Shaping a minibinder against a bacterial TolC family protein

The target was a bacterial protein of the TolC family, whose members are known as outer membrane export channels. The sequence used may represent only one domain.

Target sequence: LGYERSKLNKINAEITKQQTDINLQQNIYQSYTNAKAALLRFNASNKSVEASQKAYDFAAKRYEAGLSNTLDLITNQNNLLRTKLDRLNNQFDYIFRIKLLEFYKGQGIKL

The site was a helical surface where hydrophobic side chains lay among charged and polar ones. A 63-residue minibinder with three helices was modelled against it.

Starting binder sequence: VFAARLRAILDDALDDIEDSDDNEEAFDAFYDKAQESFQSLLEYYLSNGGDVDDADEALDELI

Modelled complex:
């Protein structure tokens, strides 16, 4: 009598563990996909900073040569700052996604 | 300092995730909280004369 109840409890525990393992693998895959998307956004923001830096450098040269005014210089400086702030946000998102992926992999991959 | 507060934000978010039962909705809430905390830290840092490039280096160290 107690054997049958113990056997059923063990089978139920094994089914629950199997479902938990499947859910963890799905979370790892979703986390990988999210981290990959965040990396692509971070890489795109790096290119935006690079372009904005070049635009600022040209604006500074024109200003120093007397070929432009202070408004043109400040506009390009503000655009450069904006792209650097966007990159910081994308970098933080990427770091968070990588840390989350490492967390899930640490739970499920180690044997 | 900025780097220490940044690490604390990430550690708190990961601790919250570890204490949850893998609810997808809960993960979004923890991300949003961490993102809001990061934005508040960044605004405070920049308002007090912080250098954007130093903030970038601090984030790069966490990778």
């Amino acid at each position: 009598l107690g054997y049958e109840r113990s056997k059923l409890n063990k089978i139920n525990a094994e089914i629950t563990k199997q479902q938990t393992d499947i859910n963890l693998q799905q979370n790892i895959y979703q986390s990988y996909t999210n981290a990959k998307a965040a990396l692509l956004r971070f890489n795109a923001s790096n290119k935006s900073v690079e372009a904005s830096q070049k635009a600022y450098d040209f604006a500074a040269k024109r200003y120093e040569a007397g070929l432009s005014n202070t408004l043109d210089l400040i506009t390009n400086q503000n655009n450069l700052l904006r792209t650097k702030l966007d990159r910081l946000n994308n970098q933080f998102d990427y770091i968070f996604r990588i840390k989350l992926l490492e967390f899930y992999k640490g739970q499920g991959i180690k044997l | 300092v900025f780097a220490a507060r940044l690490r604390a934000i990430l550690d708190d978010a990961l601790d919250d995730i570890e204490d949850s039962d893998d609810n997808e909705e809960a993960f979004d809430a923890f991300y949003d909280k961490a993102q809001e905390s990061f934005q508040s830290l960044l605004e405070y840092y920049l308002s007090n004369g912080g250098d954007v490039d130093d903030a970038d280096e601090a984030l790069d160290e966490l990778i």

All the structures and binding outcomes described here came from computation, and none was measured. A script chose the changes, always in the binder, and each variant was compared with the baseline, meaning the best design up to that point.

1. Phe38 to Ile changed a residue in the binder's second helix that rested against the target's Leu88 and Phe92. The variant ranked far worse, and no reliable binding pose emerged. Isoleucine is also hydrophobic, but it is shorter and branches near the backbone, so it probably could not fill the space the ring had occupied.

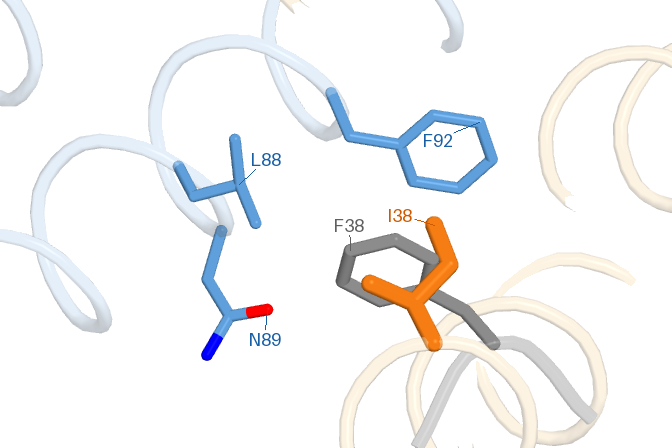
Phe38 to Ile beside the target's Leu88, Asn89 and Phe92, with the old side chain in gray, the new one in orange and target residues in blue. These views use one predicted model apiece and draw its polar contacts as dashes; the discussion ignores those that don't recur across predictions.

2. Asp53 to Gln, in the third helix, replaced an acid that formed a salt bridge with the target's Lys84. The calculation disfavored it and could not place the binder with confidence. Glutamine can make hydrogen bonds but has no charge, so losing the attraction to lysine was a plausible cause.

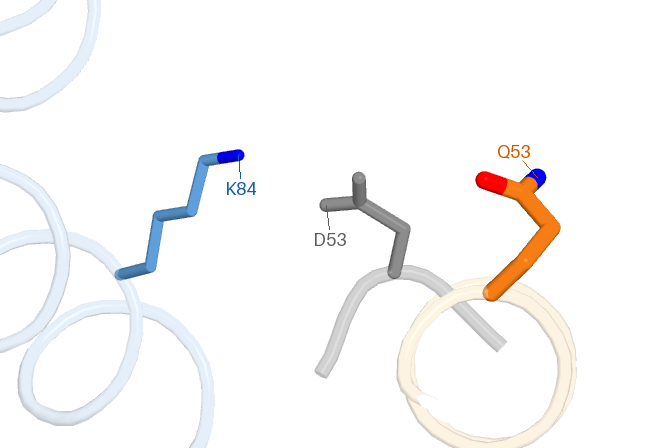
Asp53 to Gln near the target's Lys84, with the variant laid onto the earlier design's pose.

3. Ile9 to Met altered a first-helix residue that only grazed the target's Phe92. The change was predicted to be damaging, and the binder's position became uncertain. So faint an original contact did little to explain the result.

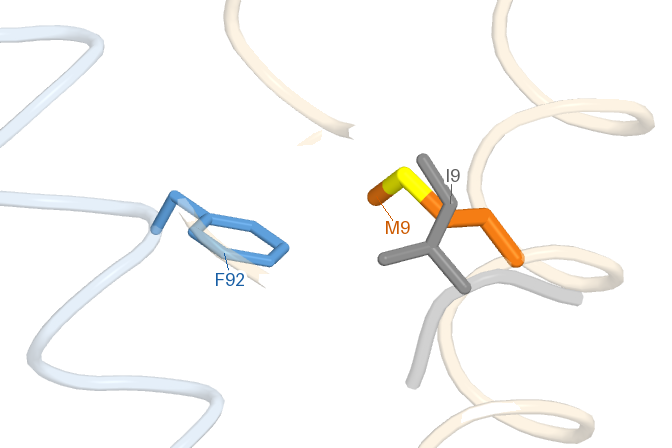
Ile9 to Met next to the target's Phe92.

4. Ala55 to Asp and Leu59 to Val came together in the third helix. Ala55 lay against the target's Leu88, while Leu59 touched Leu88, Gln91, Phe92 and Ile95. The modelled interaction got much weaker, with no dependable pose. Putting a charge against leucine could have been costly, as could shortening a central hydrophobic side chain, and this variant could not separate the two.

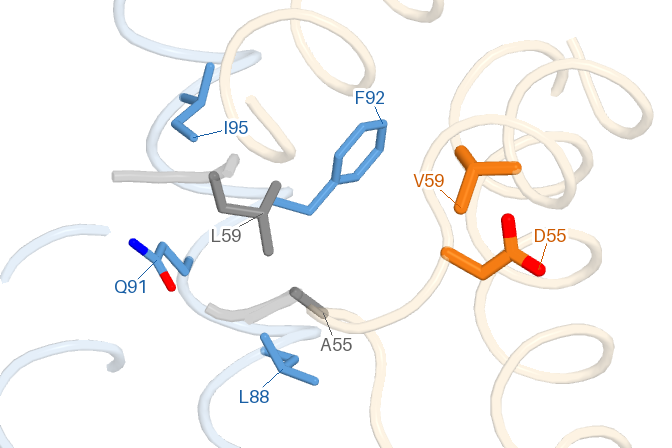
Ala55 to Asp and Leu59 to Val, laid onto the earlier design's pose, with the target's Leu88, Gln91, Phe92 and Ile95.

5. Leu14 to Gln was paired with Ala34 to Glu. Leu14, in the first helix, leaned on the target's Lys99, and Ala34, in the second, met its Phe92 and Phe96. The pair ranked worse and gave no trustworthy pose. Both changes put polar groups where nonpolar ones had packed, and either might have been responsible.

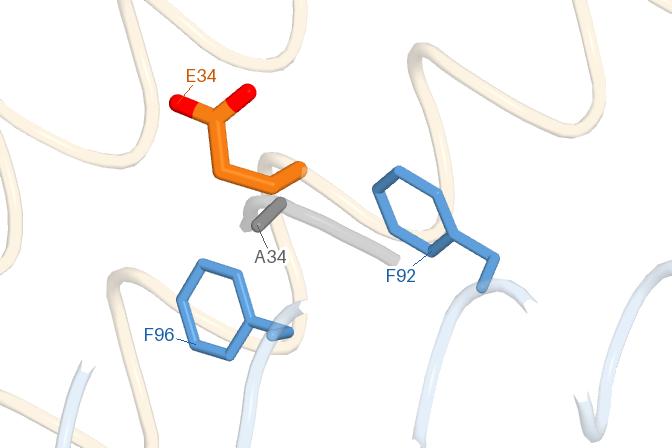
Ala34 to Glu beside the target's Phe92 and Phe96.

6. Asp56 to Ser replaced a third-helix residue that formed a salt bridge with the target's Arg87 and touched Leu88. This was predicted to be advantageous, and the variant became the baseline. Ser56 hydrogen-bonded to the target's Gln91 through both side chain and backbone. Elsewhere, the binder's Leu62 gained a backbone hydrogen bond to the target's Lys99, while its Leu6 left the target's Phe92. A small polar residue may have let the helix settle closer, outweighing the lost charge pair.

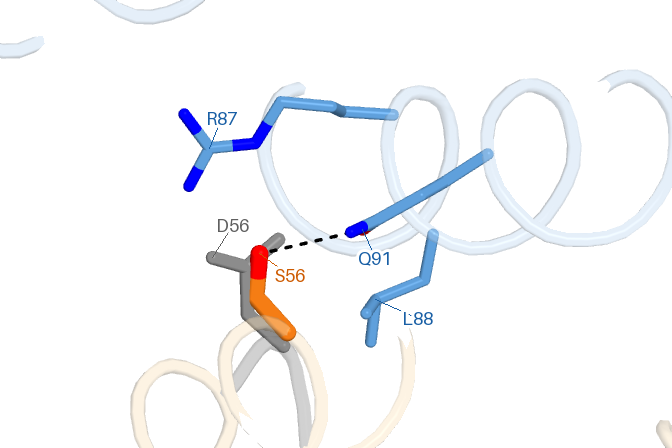
Asp56 to Ser among the target's Arg87, Leu88 and Gln91.

7. Leu59 to Tyr and Asp60 to Asn changed neighbors in the third helix. Leu59 now packed against the target's Gln91, Phe92 and Ile95, and Asp60 hydrogen-bonded to Gln91. Together they were predicted to diminish binding. Both new residues kept the same partners, so the contacts offered no clear explanation.

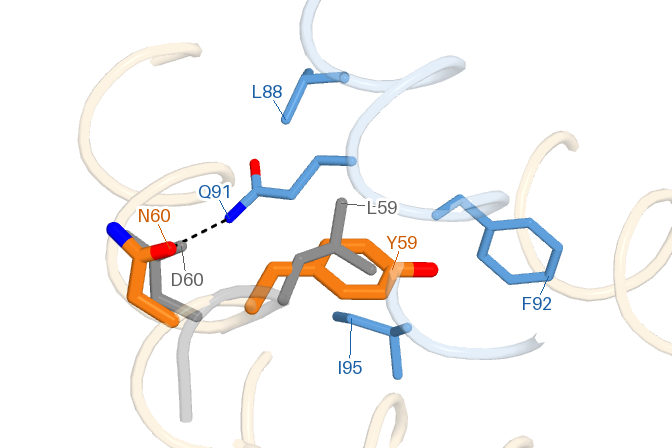
Leu59 to Tyr and Asp60 to Asn, with the target's Leu88, Gln91, Phe92 and Ile95.

8. Tyr31 to Arg and Gln35 to Met both fell in the second helix. Tyr31 hydrogen-bonded to the target's Asp93 and lay against Asp93, Phe96 and Arg97, whereas Gln35 just brushed Asn89 and Phe92. The pair was predicted to be tolerated, without displacing the baseline. Arg31 still touched the target's Phe96 but sat near the like charge of Arg97, and Met35 packed against Phe92 and Asp93. The binder's Gln39 lost its hydrogen bond to the target's Asn89. Gains and losses may have cancelled.

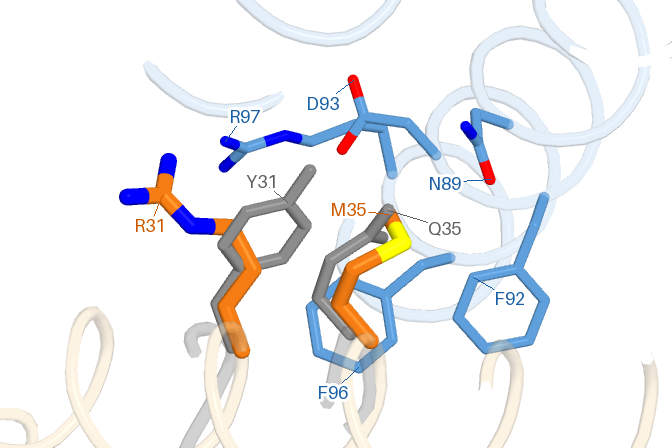
Tyr31 to Arg and Gln35 to Met facing the target's Asn89, Phe92, Asp93, Phe96 and Arg97.

9. Leu10 to Tyr enlarged a first-helix residue that touched the target's Phe92 and Phe96. The modelled interaction got stronger, and the change was carried forward. Tyr10 kept those partners, reached the target's Ile95 and Lys99, and hydrogen-bonded to the backbone of Phe92. The binder's Leu6 also returned to the target's Phe92, though its Leu62 left Ile95. The broad ring probably covered this hydrophobic patch more fully than leucine had.

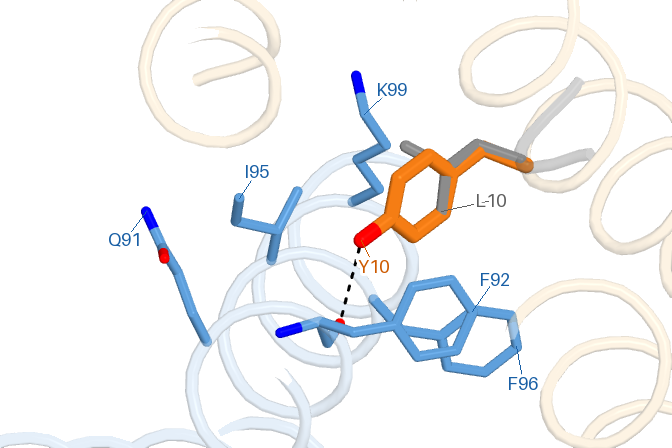
Leu10 to Tyr against the target's Gln91, Phe92, Ile95, Phe96 and Lys99.

10. Val52 to Ile lengthened a third-helix side chain that sat against the target's Lys84 and Leu88. The ranking was essentially unchanged, and the baseline kept valine. Ile52 held both contacts and also reached the target's Leu85, suggesting that this edge had spare room but offered little reward for filling it.

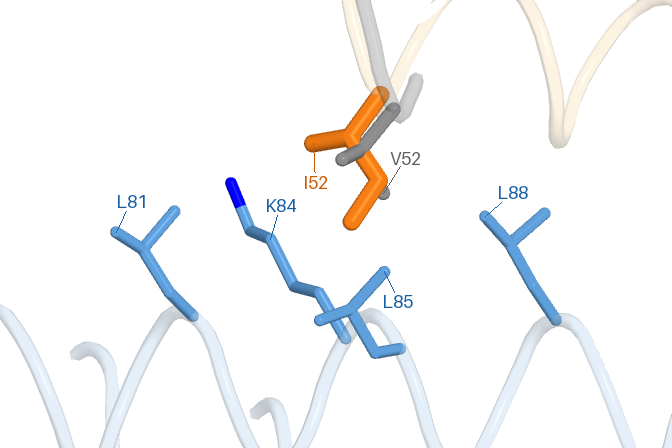
Val52 to Ile near the target's Leu81, Lys84, Leu85 and Leu88.

11. Leu14 to Met changed a residue that by now touched the target's Lys99 and Leu100. The calculation disfavored it. Met14 made only faint contact with Lys99. The binder's Ile9 lost the target's Phe92 and its Leu62 lost the bond to Lys99, although its Leu59 picked up the target's Leu88. Flexible methionine seemed to pack less firmly here than leucine.

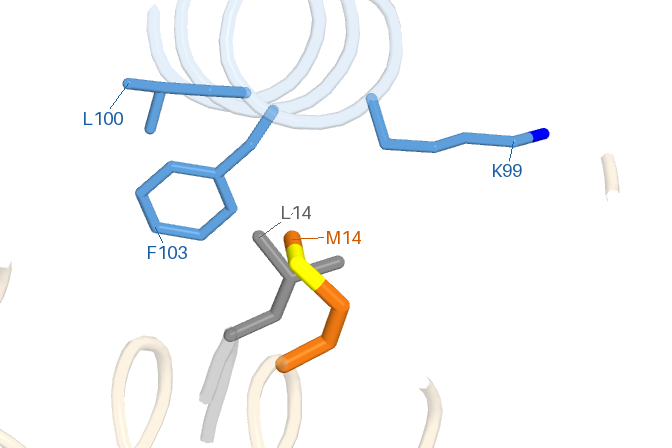
Leu14 to Met with the target's Lys99, Leu100 and Phe103.

12. Leu14 to Met was next combined with Asp60 to Glu. The original residues supplied, respectively, packing against the target's Lys99 and Leu100 and a hydrogen bond to its Gln91. This variant ranked worse. Met14 touched the target's Phe96 and Lys99, Glu60 scarcely reached Gln91, and the binder's Ile9 and Tyr10 both came away from the target's Phe92. Since methionine alone had already ranked worse, the share due to Glu60 was unclear.

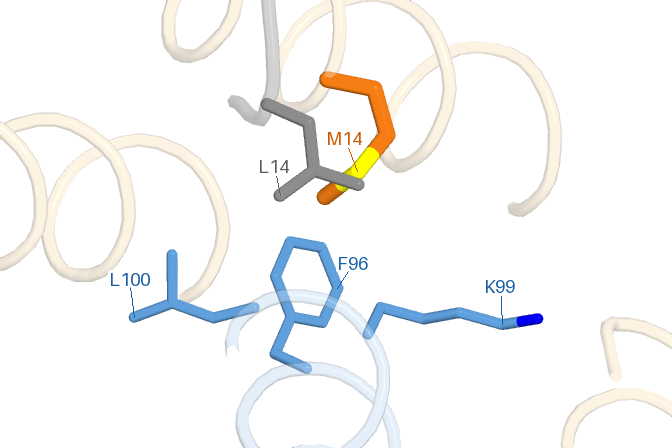
Leu14 to Met with the target's Phe96, Lys99 and Leu100.

13. Leu42 to Ile accompanied Ser56 to His. Leu42, in the second helix, rested on the target's Leu88, and Ser56 hydrogen-bonded to its Gln91. The combination was predicted to be severely damaging. Ile42 all but lost Leu88, while His56 kept the bonds to Gln91 and added packing against it and Arg87. Despite new contacts elsewhere, the binder's Ile9 and Tyr10 left the target's Phe92. Bulk at position 56 or poorer reach at 42 may have shifted the helices.

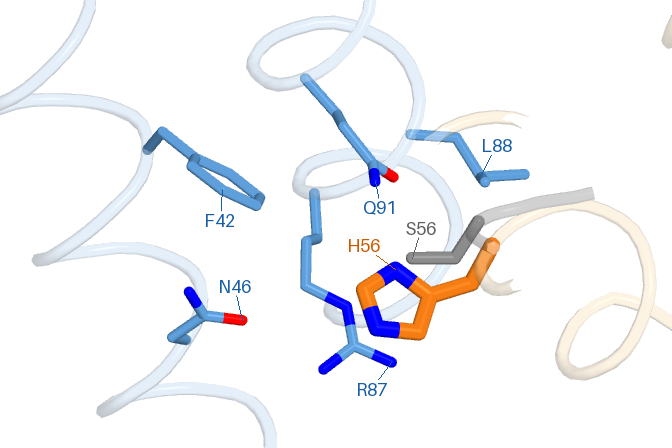
Ser56 to His with the target's Phe42, Asn46, Arg87, Leu88 and Gln91.

14. Tyr10 to Phe was tried with Leu62 to Gln. Tyr10 covered the target's Phe92, Ile95, Phe96 and Lys99 and bonded to the Phe92 backbone, while Leu62, late in the third helix, made a backbone hydrogen bond to Lys99. The variant ranked about level with the baseline and was not kept. Phe10 preserved the packing without the hydrogen bond, Gln62 retained the backbone bond, and the binder's Ala34 gained the target's Phe96. This suggested that the ring at position 10 mattered more than its hydroxyl, though the paired change left some doubt.

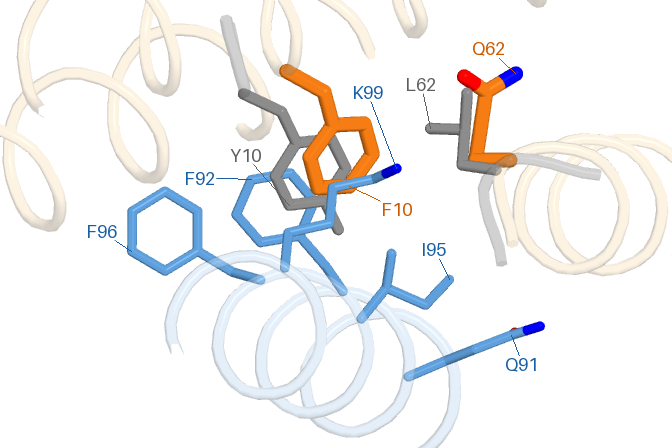
Tyr10 to Phe and Leu62 to Gln, with the target's Gln91, Phe92, Ile95, Phe96 and Lys99.

15. Tyr31 to Ile replaced the side chain that hydrogen-bonded to the target's Asp93 and packed against Asp93 and Phe96. Predicted binding fell sharply. Ile31 held on to Phe96 alone. Among other shifts, the binder's Tyr10 lost its hydrogen bond and its Asp53 lost a salt bridge with the target's Arg87. Given that the earlier arginine variant was tolerated, this position appeared to need length and a polar tip, both of which isoleucine lacks.

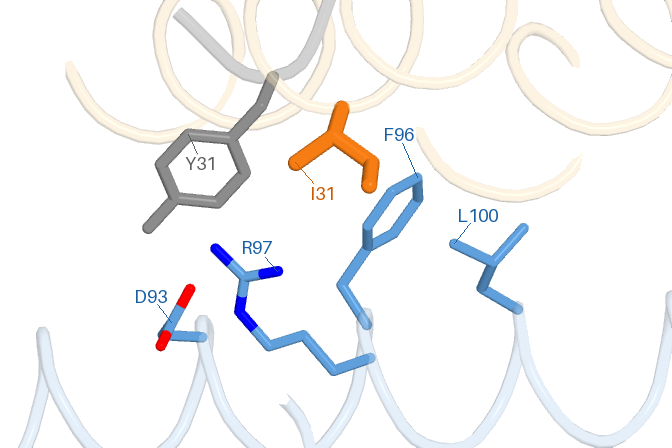
Tyr31 to Ile facing the target's Asp93, Phe96, Arg97 and Leu100.

16. Leu14 to Phe came with Asp22 to Gly. Leu14 touched the target's Lys99 and Leu100, and Asp22, in the loop after the first helix, hydrogen-bonded to its Asn27. The calculation favored the pair, and both entered the baseline. Phe14 spread across the target's Phe96, Lys99, Leu100 and Phe103, while the binder's Ile17 gave up Leu100. Gly22 made no lasting contact, but the binder's Glu24 took over the bond to the target's Asn27. Wider aromatic packing was a plausible benefit, although a more flexible loop could also have contributed.

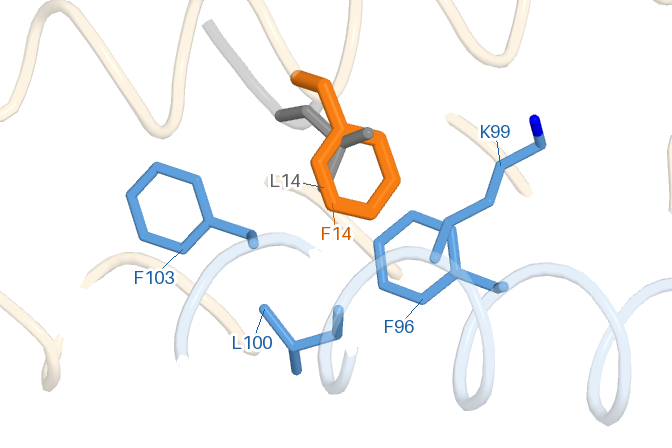
Leu14 to Phe among the target's Phe96, Lys99, Leu100 and Phe103.

17. Phe14 to Ile and Phe38 to Ser removed two rings at once. Phe14 spanned the target's Phe96, Lys99, Leu100 and Phe103, and Phe38 covered its Leu88 and Phe92. The modelled interaction got weaker, and the binder adopted a different pose. There Ile14 touched only the target's Phe96, while Ser38 met Leu85 and hydrogen-bonded to Asn89. The rings had probably helped fix the binder's position, but their separate effects could not be judged here.

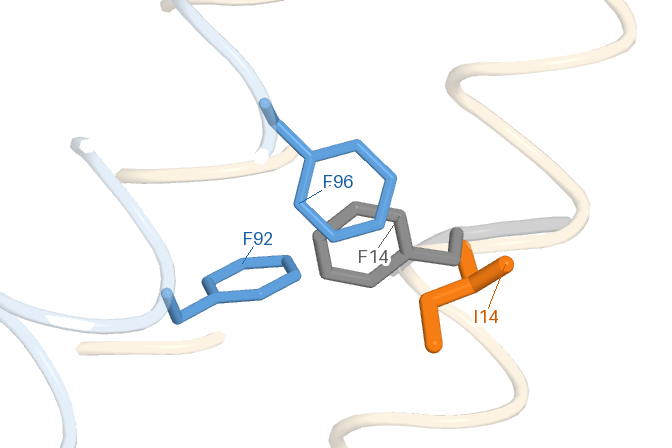
Phe14 to Ile with the target's Phe92 and Phe96, the old binder laid onto the new pose.

18. Phe14 to Met changed only the ring lying across the target's Phe96, Lys99, Leu100 and Phe103. It ranked far worse. Met14 kept Phe96 and Lys99 but missed Leu100 and Phe103. The nearby loop found new hydrogen bonds, while the binder's Glu24, Phe27 and Tyr31 lost contact with the target's Asn27, Tyr104 and Arg97, respectively. With Gly22 still present, this pointed to the ring itself as important, probably for its breadth and rigidity.

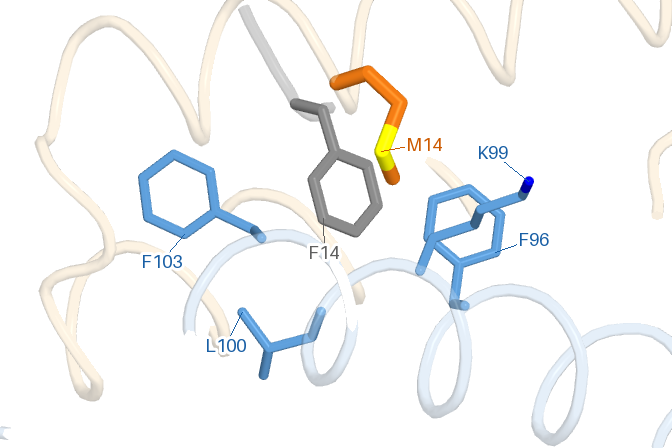
Phe14 to Met with the target's Phe96, Lys99, Leu100 and Phe103.

19. Tyr31 to Arg, this time alone, replaced the residue that bonded to the target's Asp93 and lay against Asp93, Phe96 and Arg97. The calculation showed no clear preference, so tyrosine stayed. Arg31 kept that packing and formed a salt bridge with Asp93, but also brought its positive charge near the target's Arg97. Attraction and repulsion may have roughly balanced.

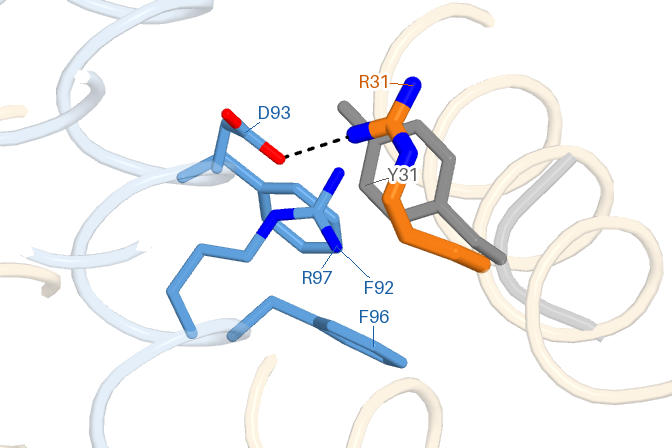
Tyr31 to Arg with the target's Phe92, Asp93, Phe96 and Arg97.

The best design overall was variant 16, which carried Leu10 to Tyr, Leu14 to Phe, Asp22 to Gly and Asp56 to Ser. It ranked far better than the starting binder, and its interface was predicted with confidence.

Final binder sequence: VFAARLRAIYDDAFDDIEDSDGNEEAFDAFYDKAQESFQSLLEYYLSNGGDVDDASEALDELI

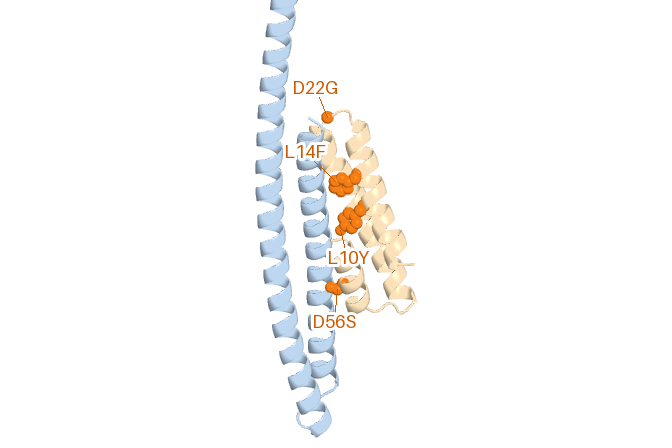
The final complex, with the target in pale blue, the binder in pale orange and the side chains that differ from the start as orange spheres.

For this target, the predictions favored broad aromatic cover of the hydrophobic strip from its Leu88 to its Phe103. On the binder, that meant phenylalanine at 38 against the target's Leu88 and Phe92, tyrosine or perhaps phenylalanine at 10 over Phe92, Ile95 and Phe96, and phenylalanine at 14 reaching Leu100 and Phe103. Along the polar margins, they favored a long hydrogen-bonding residue at binder position 31 facing the target's Asp93, an acid at 53 near its Lys84 and Arg87, and a small serine at 56 beside its Gln91.

The calculations argued against methionine at binder positions 9 and 14, isoleucine at 31 and 38, and glutamine in place of the acid at 53. Less certainly, because the changes came in pairs, they favored keeping alanine at 34 and 55, leucine at 42 and 59 and aspartate at 60, and avoiding bulk at 56.